# Designing a minibinder for a Verrucomicrobiota plasmid stabilization protein

The site on this plasmid stabilization protein from Verrucomicrobiota combines an exposed strand edge with two helices where hydrophobic side chains lie among charged and polar ones. A binder has to cover the nonpolar surface while giving backbone groups and charges partners that make up for displaced water. All structures and outcomes here are computed rather than measured, and each effect comes from comparing predicted interfaces.

Target: MKLVFQREALEEYRDAAAHIAESSAQNSQLFIQRVEAAIAYVLQHPDSNIRGRHGTLRRKVHRQSHWLVYRRLPSDPETIEIIAIAHERRGEEYWEARFRPMEPPATPLK

Starting binder, 64 residues: QHYVLPLDPDLGEPAQLGQFFLEAGKREYERHGGKDPKDQEFVELLAEQARRNQEAAEAEAAAQ

This is the structural model for those sequences.
Amino acid sequence: MKLVFQREALEEYRDAAAHIAESSAQNSQLFIQRVEAAIAYVLQHPDSNIRGRHGTLRRKVHRQSHWLVYRRLPSDPETIEIIAIAHERRGEEYWEARFRPMEPPATPLK
Amino acid sequence: QHYVLPLDPDLGEPAQLGQFFLEAGKREYERHGGKDPKDQEFVELLAEQARRNQEAAEAEAAAQ
Repeated sequence: MKLVFQREALEEYRDAAAHIAESSAQNSQLFIQRVEAAIAYVLQHPDSNIRGRHGTLRRKVHRQSHWLVYRRLPSDPETIEIIAIAHERRGEEYWEARFRPMEPPATPLK
Repeated sequence: QHYVLPLDPDLGEPAQLGQFFLEAGKREYERHGGKDPKDQEFVELLAEQARRNQEAAEAEAAAQ
């Protein structure tokens, strides 16, 4: 399995971690650990999570106020695209602007 | 909109997943000019998590 992040999802992840760290570096470190655990689970069990709109699935980040929203890319089902790390108080629809089924891949990191 | 692509396609290992995020965080920090305090905090948290992941992998190997 391959993993890609939409840039907005990575920025959202950073912003959440930085915000939690303002109150507690220890709590922010736990947030990082638990987000990584949620992503690791999705990579091993990509179809076992809750289905949502536009072919997406979601998994609750354990003991956090966030959901991991992802899909298997239609063009390459061996790739997991992370669309959002969504705070539970936000509506499910805010990340729909990020959903572009035919968008070409971004420039590789390398 | 740009994707952040993996450097290593085998993400089943915790140590590799942590390194993927650390590298992604560092690239975004540099792309933002290397002065954004949110990026700096994020990279520091990711680096610590990657270190913990490596320590856990080494401890598991040593227990055999």

The binder meets the site with an N-terminal strand and two helices. Each step mutates the working design, the best so far, and is judged against it.

## Step 1: F20K

According to the model, F20K in the binder's first helix likely diminishes binding by a large margin. F20 rests against target L3 and F5, whereas lysine finds no lasting partner. A charged, flexible side chain is probably a poor cover for this hydrophobic patch, so F20 stays.

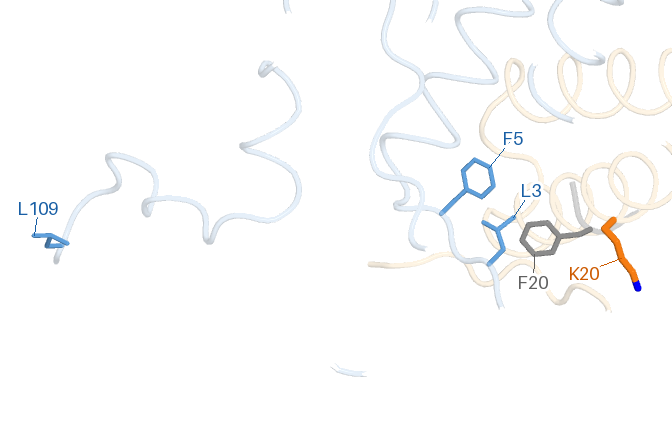
F20K near target L3 and F5, with the old side chain gray, the new one orange and target residues blue. The close-ups each come from a single predicted structure, whose polar contacts are dashed; the description keeps to bonds found in a majority of the models.

## Step 2: F42L

With F42L in the second helix, the predicted complex appears less stable than the working design's. F42 reaches target L10, Y13, R14, A17 and I32, bridging both helices, while leucine touches only R14. Leucine is hydrophobic too, but seems too small for the space. F42 is kept.

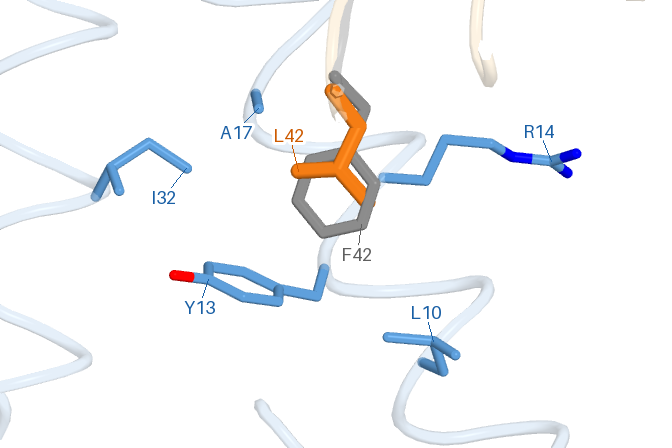
F42L with target L10, Y13, R14, A17 and I32.

## Step 3: V4N

The takeaway for V4N, in the binder's strand, is that predicted binding holds steady. The backbone hydrogen bond from this position to target F5 gives way to contact with target V4, and binder L5 now meets F5. These changes may offset each other, and the mutation is not adopted.

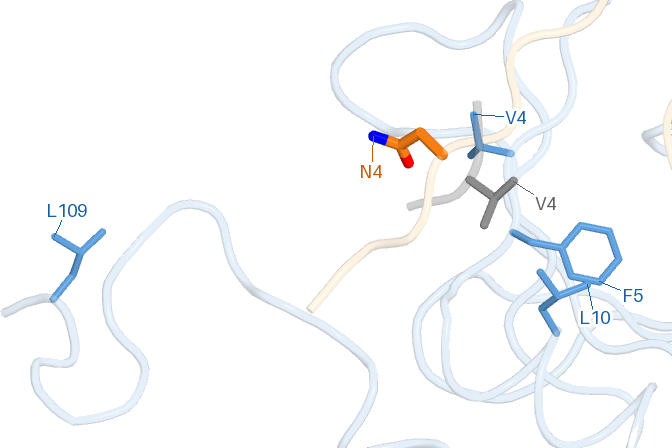
V4N beside target V4, F5 and L10.

## Step 4: F21K

F21K, in the first helix, is expected to weaken binding severely. F21 sits among target L3, F5, E36 and I39. With lysine, the model cannot place the binder reliably, so the new contacts are unknown. Burying a charge in these mostly nonpolar surroundings is a plausible cause, even with target E36 nearby. F21 stays.

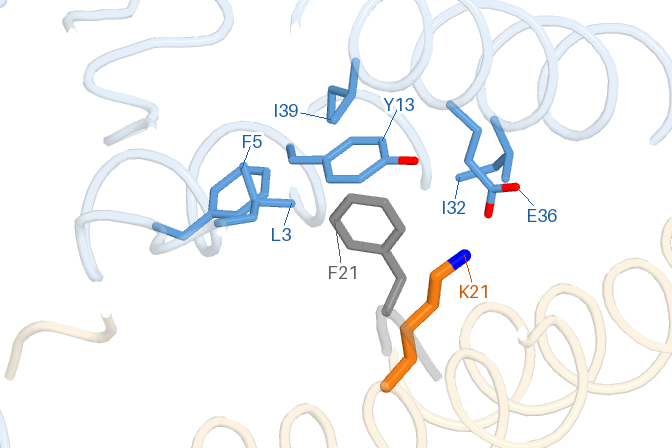
F21K laid onto the earlier design's pose, with target L3, F5, E36 and I39.

## Step 5: P9Q

P9Q, in the loop after the strand, gives a binder predicted to be about as tight as the working design. Proline has no persistent target contact, and glutamine only grazes target M1. The position seems peripheral, and proline remains.

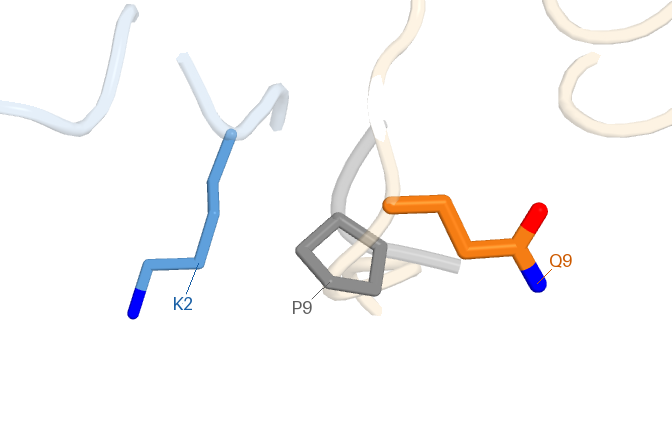
P9Q with target K2.

## Step 6: F21H

The model suggests that F21H in the first helix likely reduces binding. Histidine stays against target F5 and E36 and adds a hydrogen bond to E36, but loses target L3 and I39. The polar bond apparently does not repay the lost hydrophobic contact. The penalty is milder than with lysine, perhaps because a ring survives, but F21 is retained.

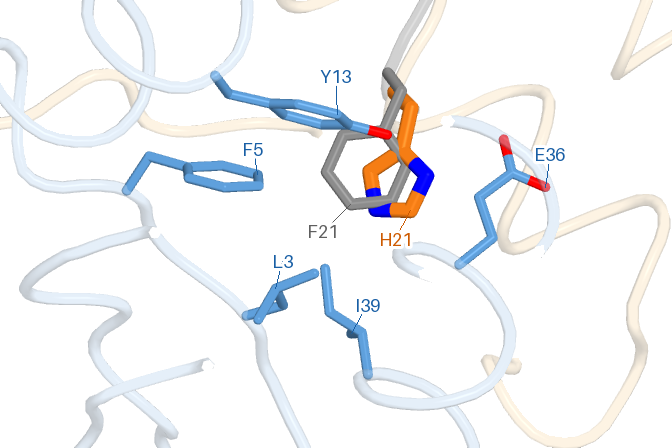
F21H among target L3, F5, Y13, E36 and I39.

## Step 7: L46F

Carrying L46F in the second helix, the modelled complex looks less stable than the working design's. Leucine contacts target I32, and phenylalanine also reaches target Y13. The binder shifts, however: its strand pairs differently, binder L11 leaves target L3 and L43, and binder L17 leaves target A40. The ring may be too bulky here, and L46 stays.

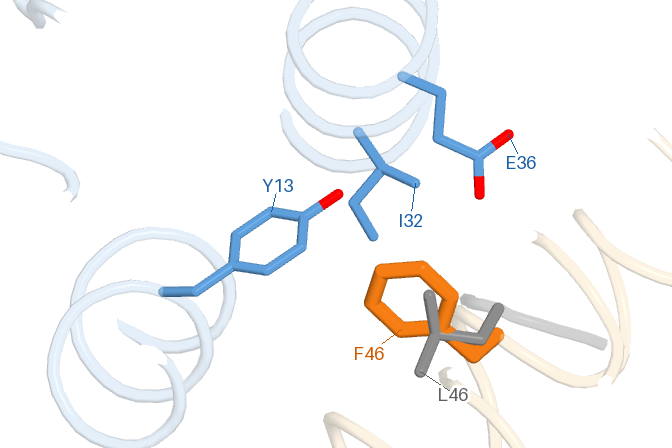
L46F with target Y13, I32 and E36.

## Step 8: Q49L

For Q49L, in the second helix, the forecast is that binding deteriorates. Leucine preserves glutamine's contacts with target I32 and Q33 but cannot hydrogen bond to target Q29. Binder L45 also loses Q29, and binder R31 loses its salt bridge to target E11. A new bond from binder R52 to Q29 apparently does not compensate, so Q49 is kept.

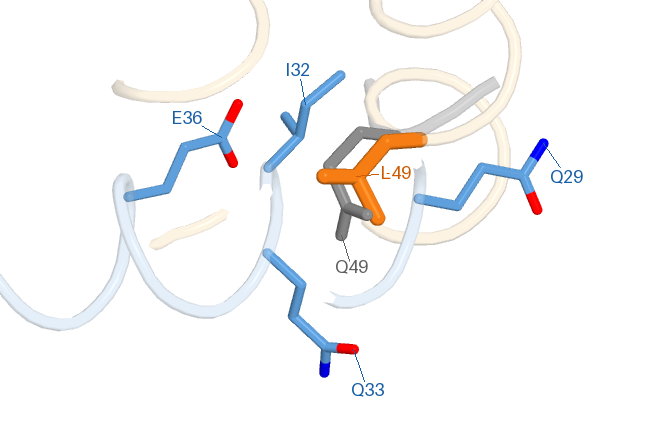
Q49L with target Q29, I32, Q33 and E36.

## Step 9: V4I

V4I, in the strand, is expected to leave binding much as it is. Isoleucine keeps the backbone bond to target F5 and adds packing against target F5 and L10. Meanwhile, binder L11 loses target L43 and binder F21 loses target L3, which may cancel the gain. Valine remains.

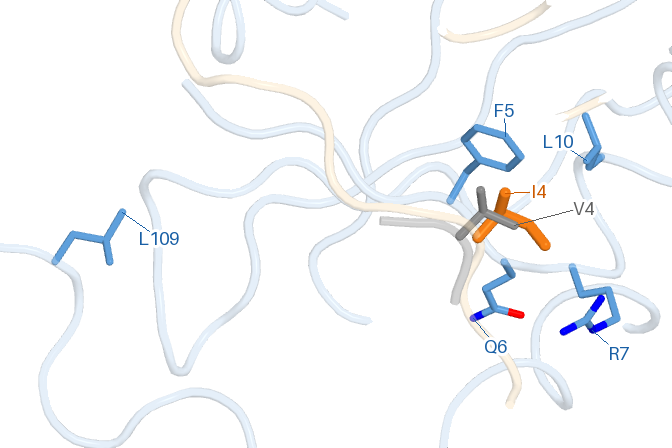
V4I near target F5, Q6, R7 and L10.

## Step 10: Q49E

With Q49E in the second helix, the binder is predicted to hold the target more loosely than the working design does. Glutamate still lies against target I32 and Q33, but loses the hydrogen bond to target Q29 and brings negative charge close to target E36. Both replacements of Q49 lose that bond, suggesting that the neutral amide matters. Q49 stays.

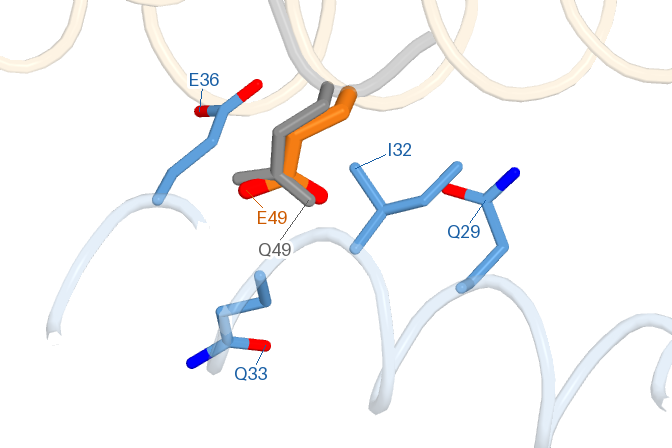
Q49E with target Q29, I32, Q33 and E36.

## Step 11: E48R

From what the model says, E48R in the second helix likely enhances binding. Glutamate merely rests against target Q29, while arginine, a long hydrogen-bond donor, also bonds to it. The binder shifts and its strand slides by one residue, so binder Q1 and Y3 take over from H2 and V4 in pairing with the backbone of target R7 and F5.

L46F brings similar changes with the opposite outcome, so the new bond is a likelier explanation than the shift alone. E48R joins the working design.

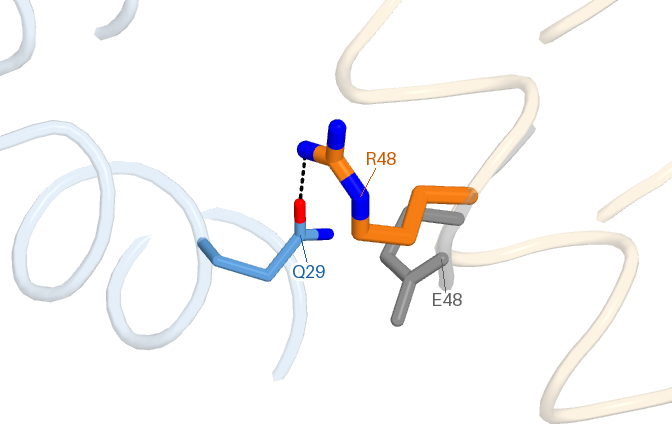
E48R beside target Q29.

## Step 12: H2Y

With H2Y in the strand, the predicted complex appears as stable as the working design's. Either ring lies against target V4 and Q6, so the larger tyrosine seems to add little. H2 remains.

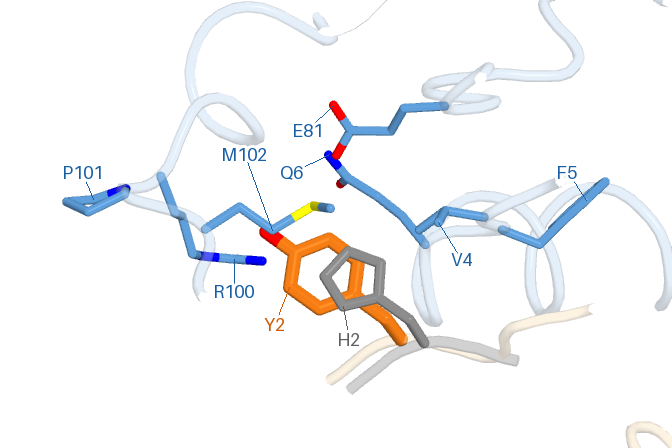
H2Y near target V4, F5, Q6 and E81.

## Step 13: F42H

The verdict on F42H, in the second helix, is that predicted binding falls sharply. Phenylalanine spans target L10, Y13, R14, A17 and I32, but histidine yields no trustworthy placement from which to read contacts. Together with F42L, this suggests that the position needs both size and hydrophobicity. F42 stays.

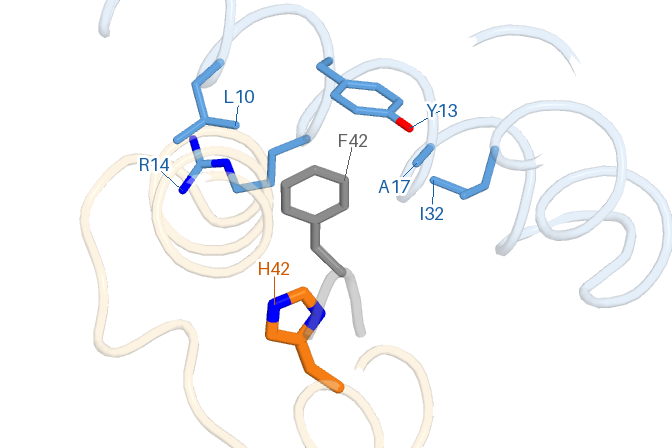
F42H laid onto the earlier design's pose, with target L10, Y13, R14, A17 and I32.

## Step 14: H32M

H32M, in the first helix, is expected to weaken binding greatly. Histidine only brushes target E11 and R14, and methionine makes no consistent contact. The binder moves, and its Q1 loses the backbone bond to target R7. The faint contacts of H32 do not explain so large a loss, though it may help position the binder. It is kept.

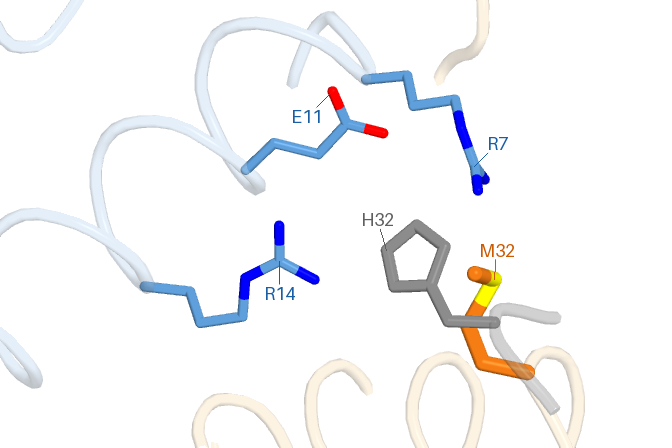
H32M near target R7, E11 and R14.

## Step 15: P14L

P14L, early in the first helix, gives a binder predicted to be tighter than the working design. Proline has no regular partner on the target, whereas leucine reaches target E36, presumably its nonpolar stem. Binder E13 gains a hydrogen bond to target Q44 and binder L17 regains target A40, although binder F21 loses E36. The gain may reflect both the longer side chain and a better seated helix. P14L is carried forward with E48R.

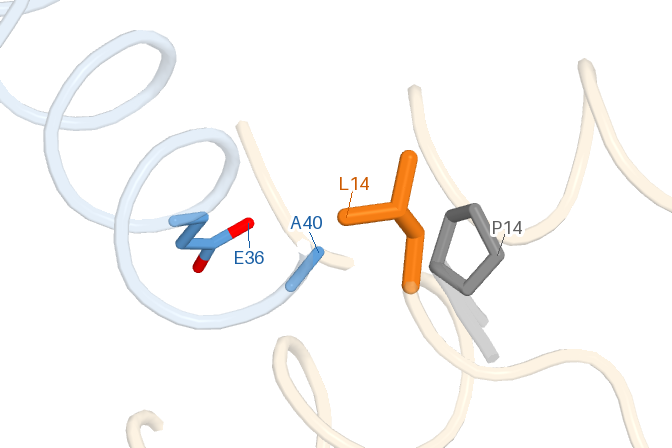
P14L with target E36 and A40.

## Step 16: V4T

By the model's account, V4T in the strand likely has little effect on binding. In the shifted pairing, binder V4 touches target K2 and V4, and the similarly shaped threonine does the same. Binder K38 loses its salt bridge to target D15 without an evident net cost. Valine remains.

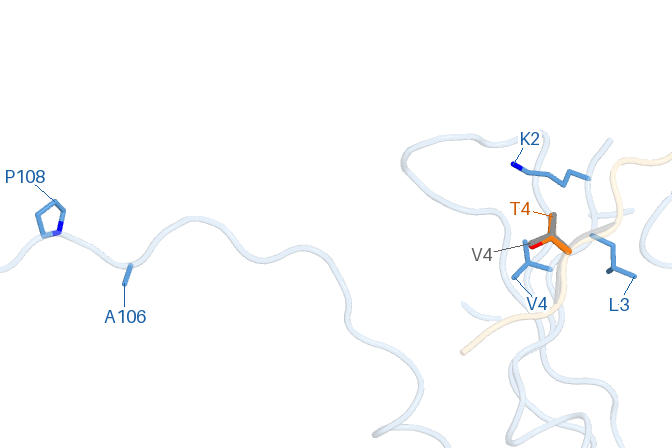
V4T beside target K2, L3 and V4.

## Step 17: K38R

Bearing K38R in the second helix, the modelled complex seems about as stable as the working design's. Both residues lie against target R14 and A18 and form a salt bridge with target D15. Arginine also brings its charge near R14, which may offset any benefit. K38 stays.

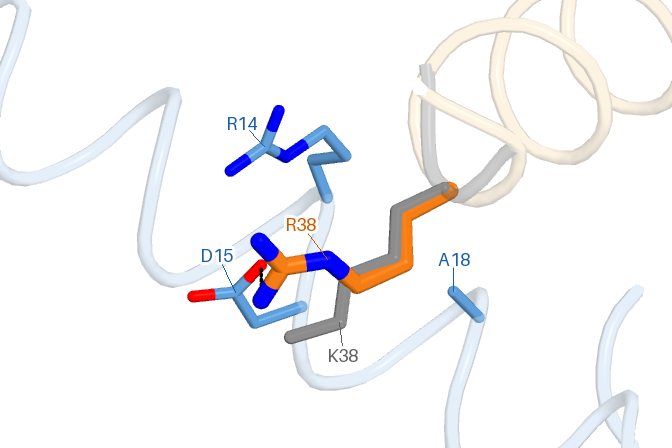
K38R with target R14, D15 and A18.

## Step 18: L7Y

For L7Y, in the loop after the strand, the prediction is that binding deteriorates sharply. Leucine contacts target M1 and L43, and its backbone hydrogen bonds to that of M1. Tyrosine still touches M1 but loses both L43 and the bond. The larger ring probably fits poorly and pulls the backbone away, so L7 is kept.

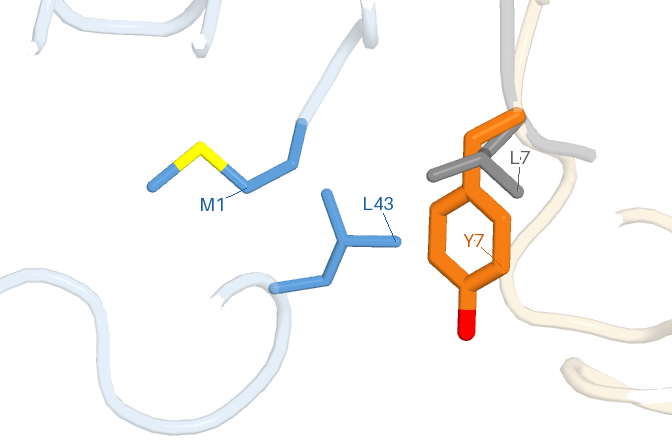
L7Y with target M1 and L43.

## The final design

The best design carries E48R and P14L. It is predicted to bind far better than the starting binder, and its interface is modelled with confidence.

Final binder: QHYVLPLDPDLGELAQLGQFFLEAGKREYERHGGKDPKDQEFVELLARQARRNQEAAEAEAAAQ

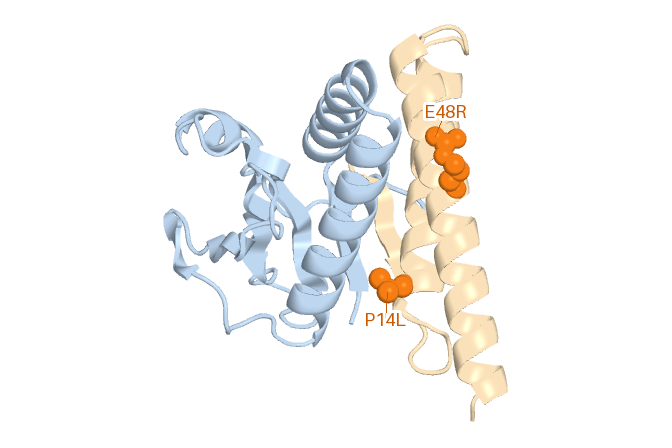
The final complex, with the target pale blue, the binder pale orange and the side chains that differ from the start as orange spheres.

## What this target wants from a binder

The predictions favor large hydrophobic rings at the core: binder F20 and F21 over the patch around target F5, and binder F42 between the target's helices. Lysine at 20 or 21, histidine at 21 or 42, and leucine at 42 all fare worse. Leucine is favored over proline at binder position 14, and over aromatic rings at 7 and 46, where extra bulk seems to disturb the fit.

Toward target Q29, the model favors hydrogen-bonding side chains, with arginine at binder position 48 and glutamine at 49. Leucine or glutamate at 49 is best avoided, as is methionine in place of binder H32.

The modelled interface also relies on backbone pairing along the target's first strand and includes salt bridges to target R7, E11, R14 and D15. Binder positions 2, 4, 9 and 38 tolerate the substitutions tried, with no predicted gain.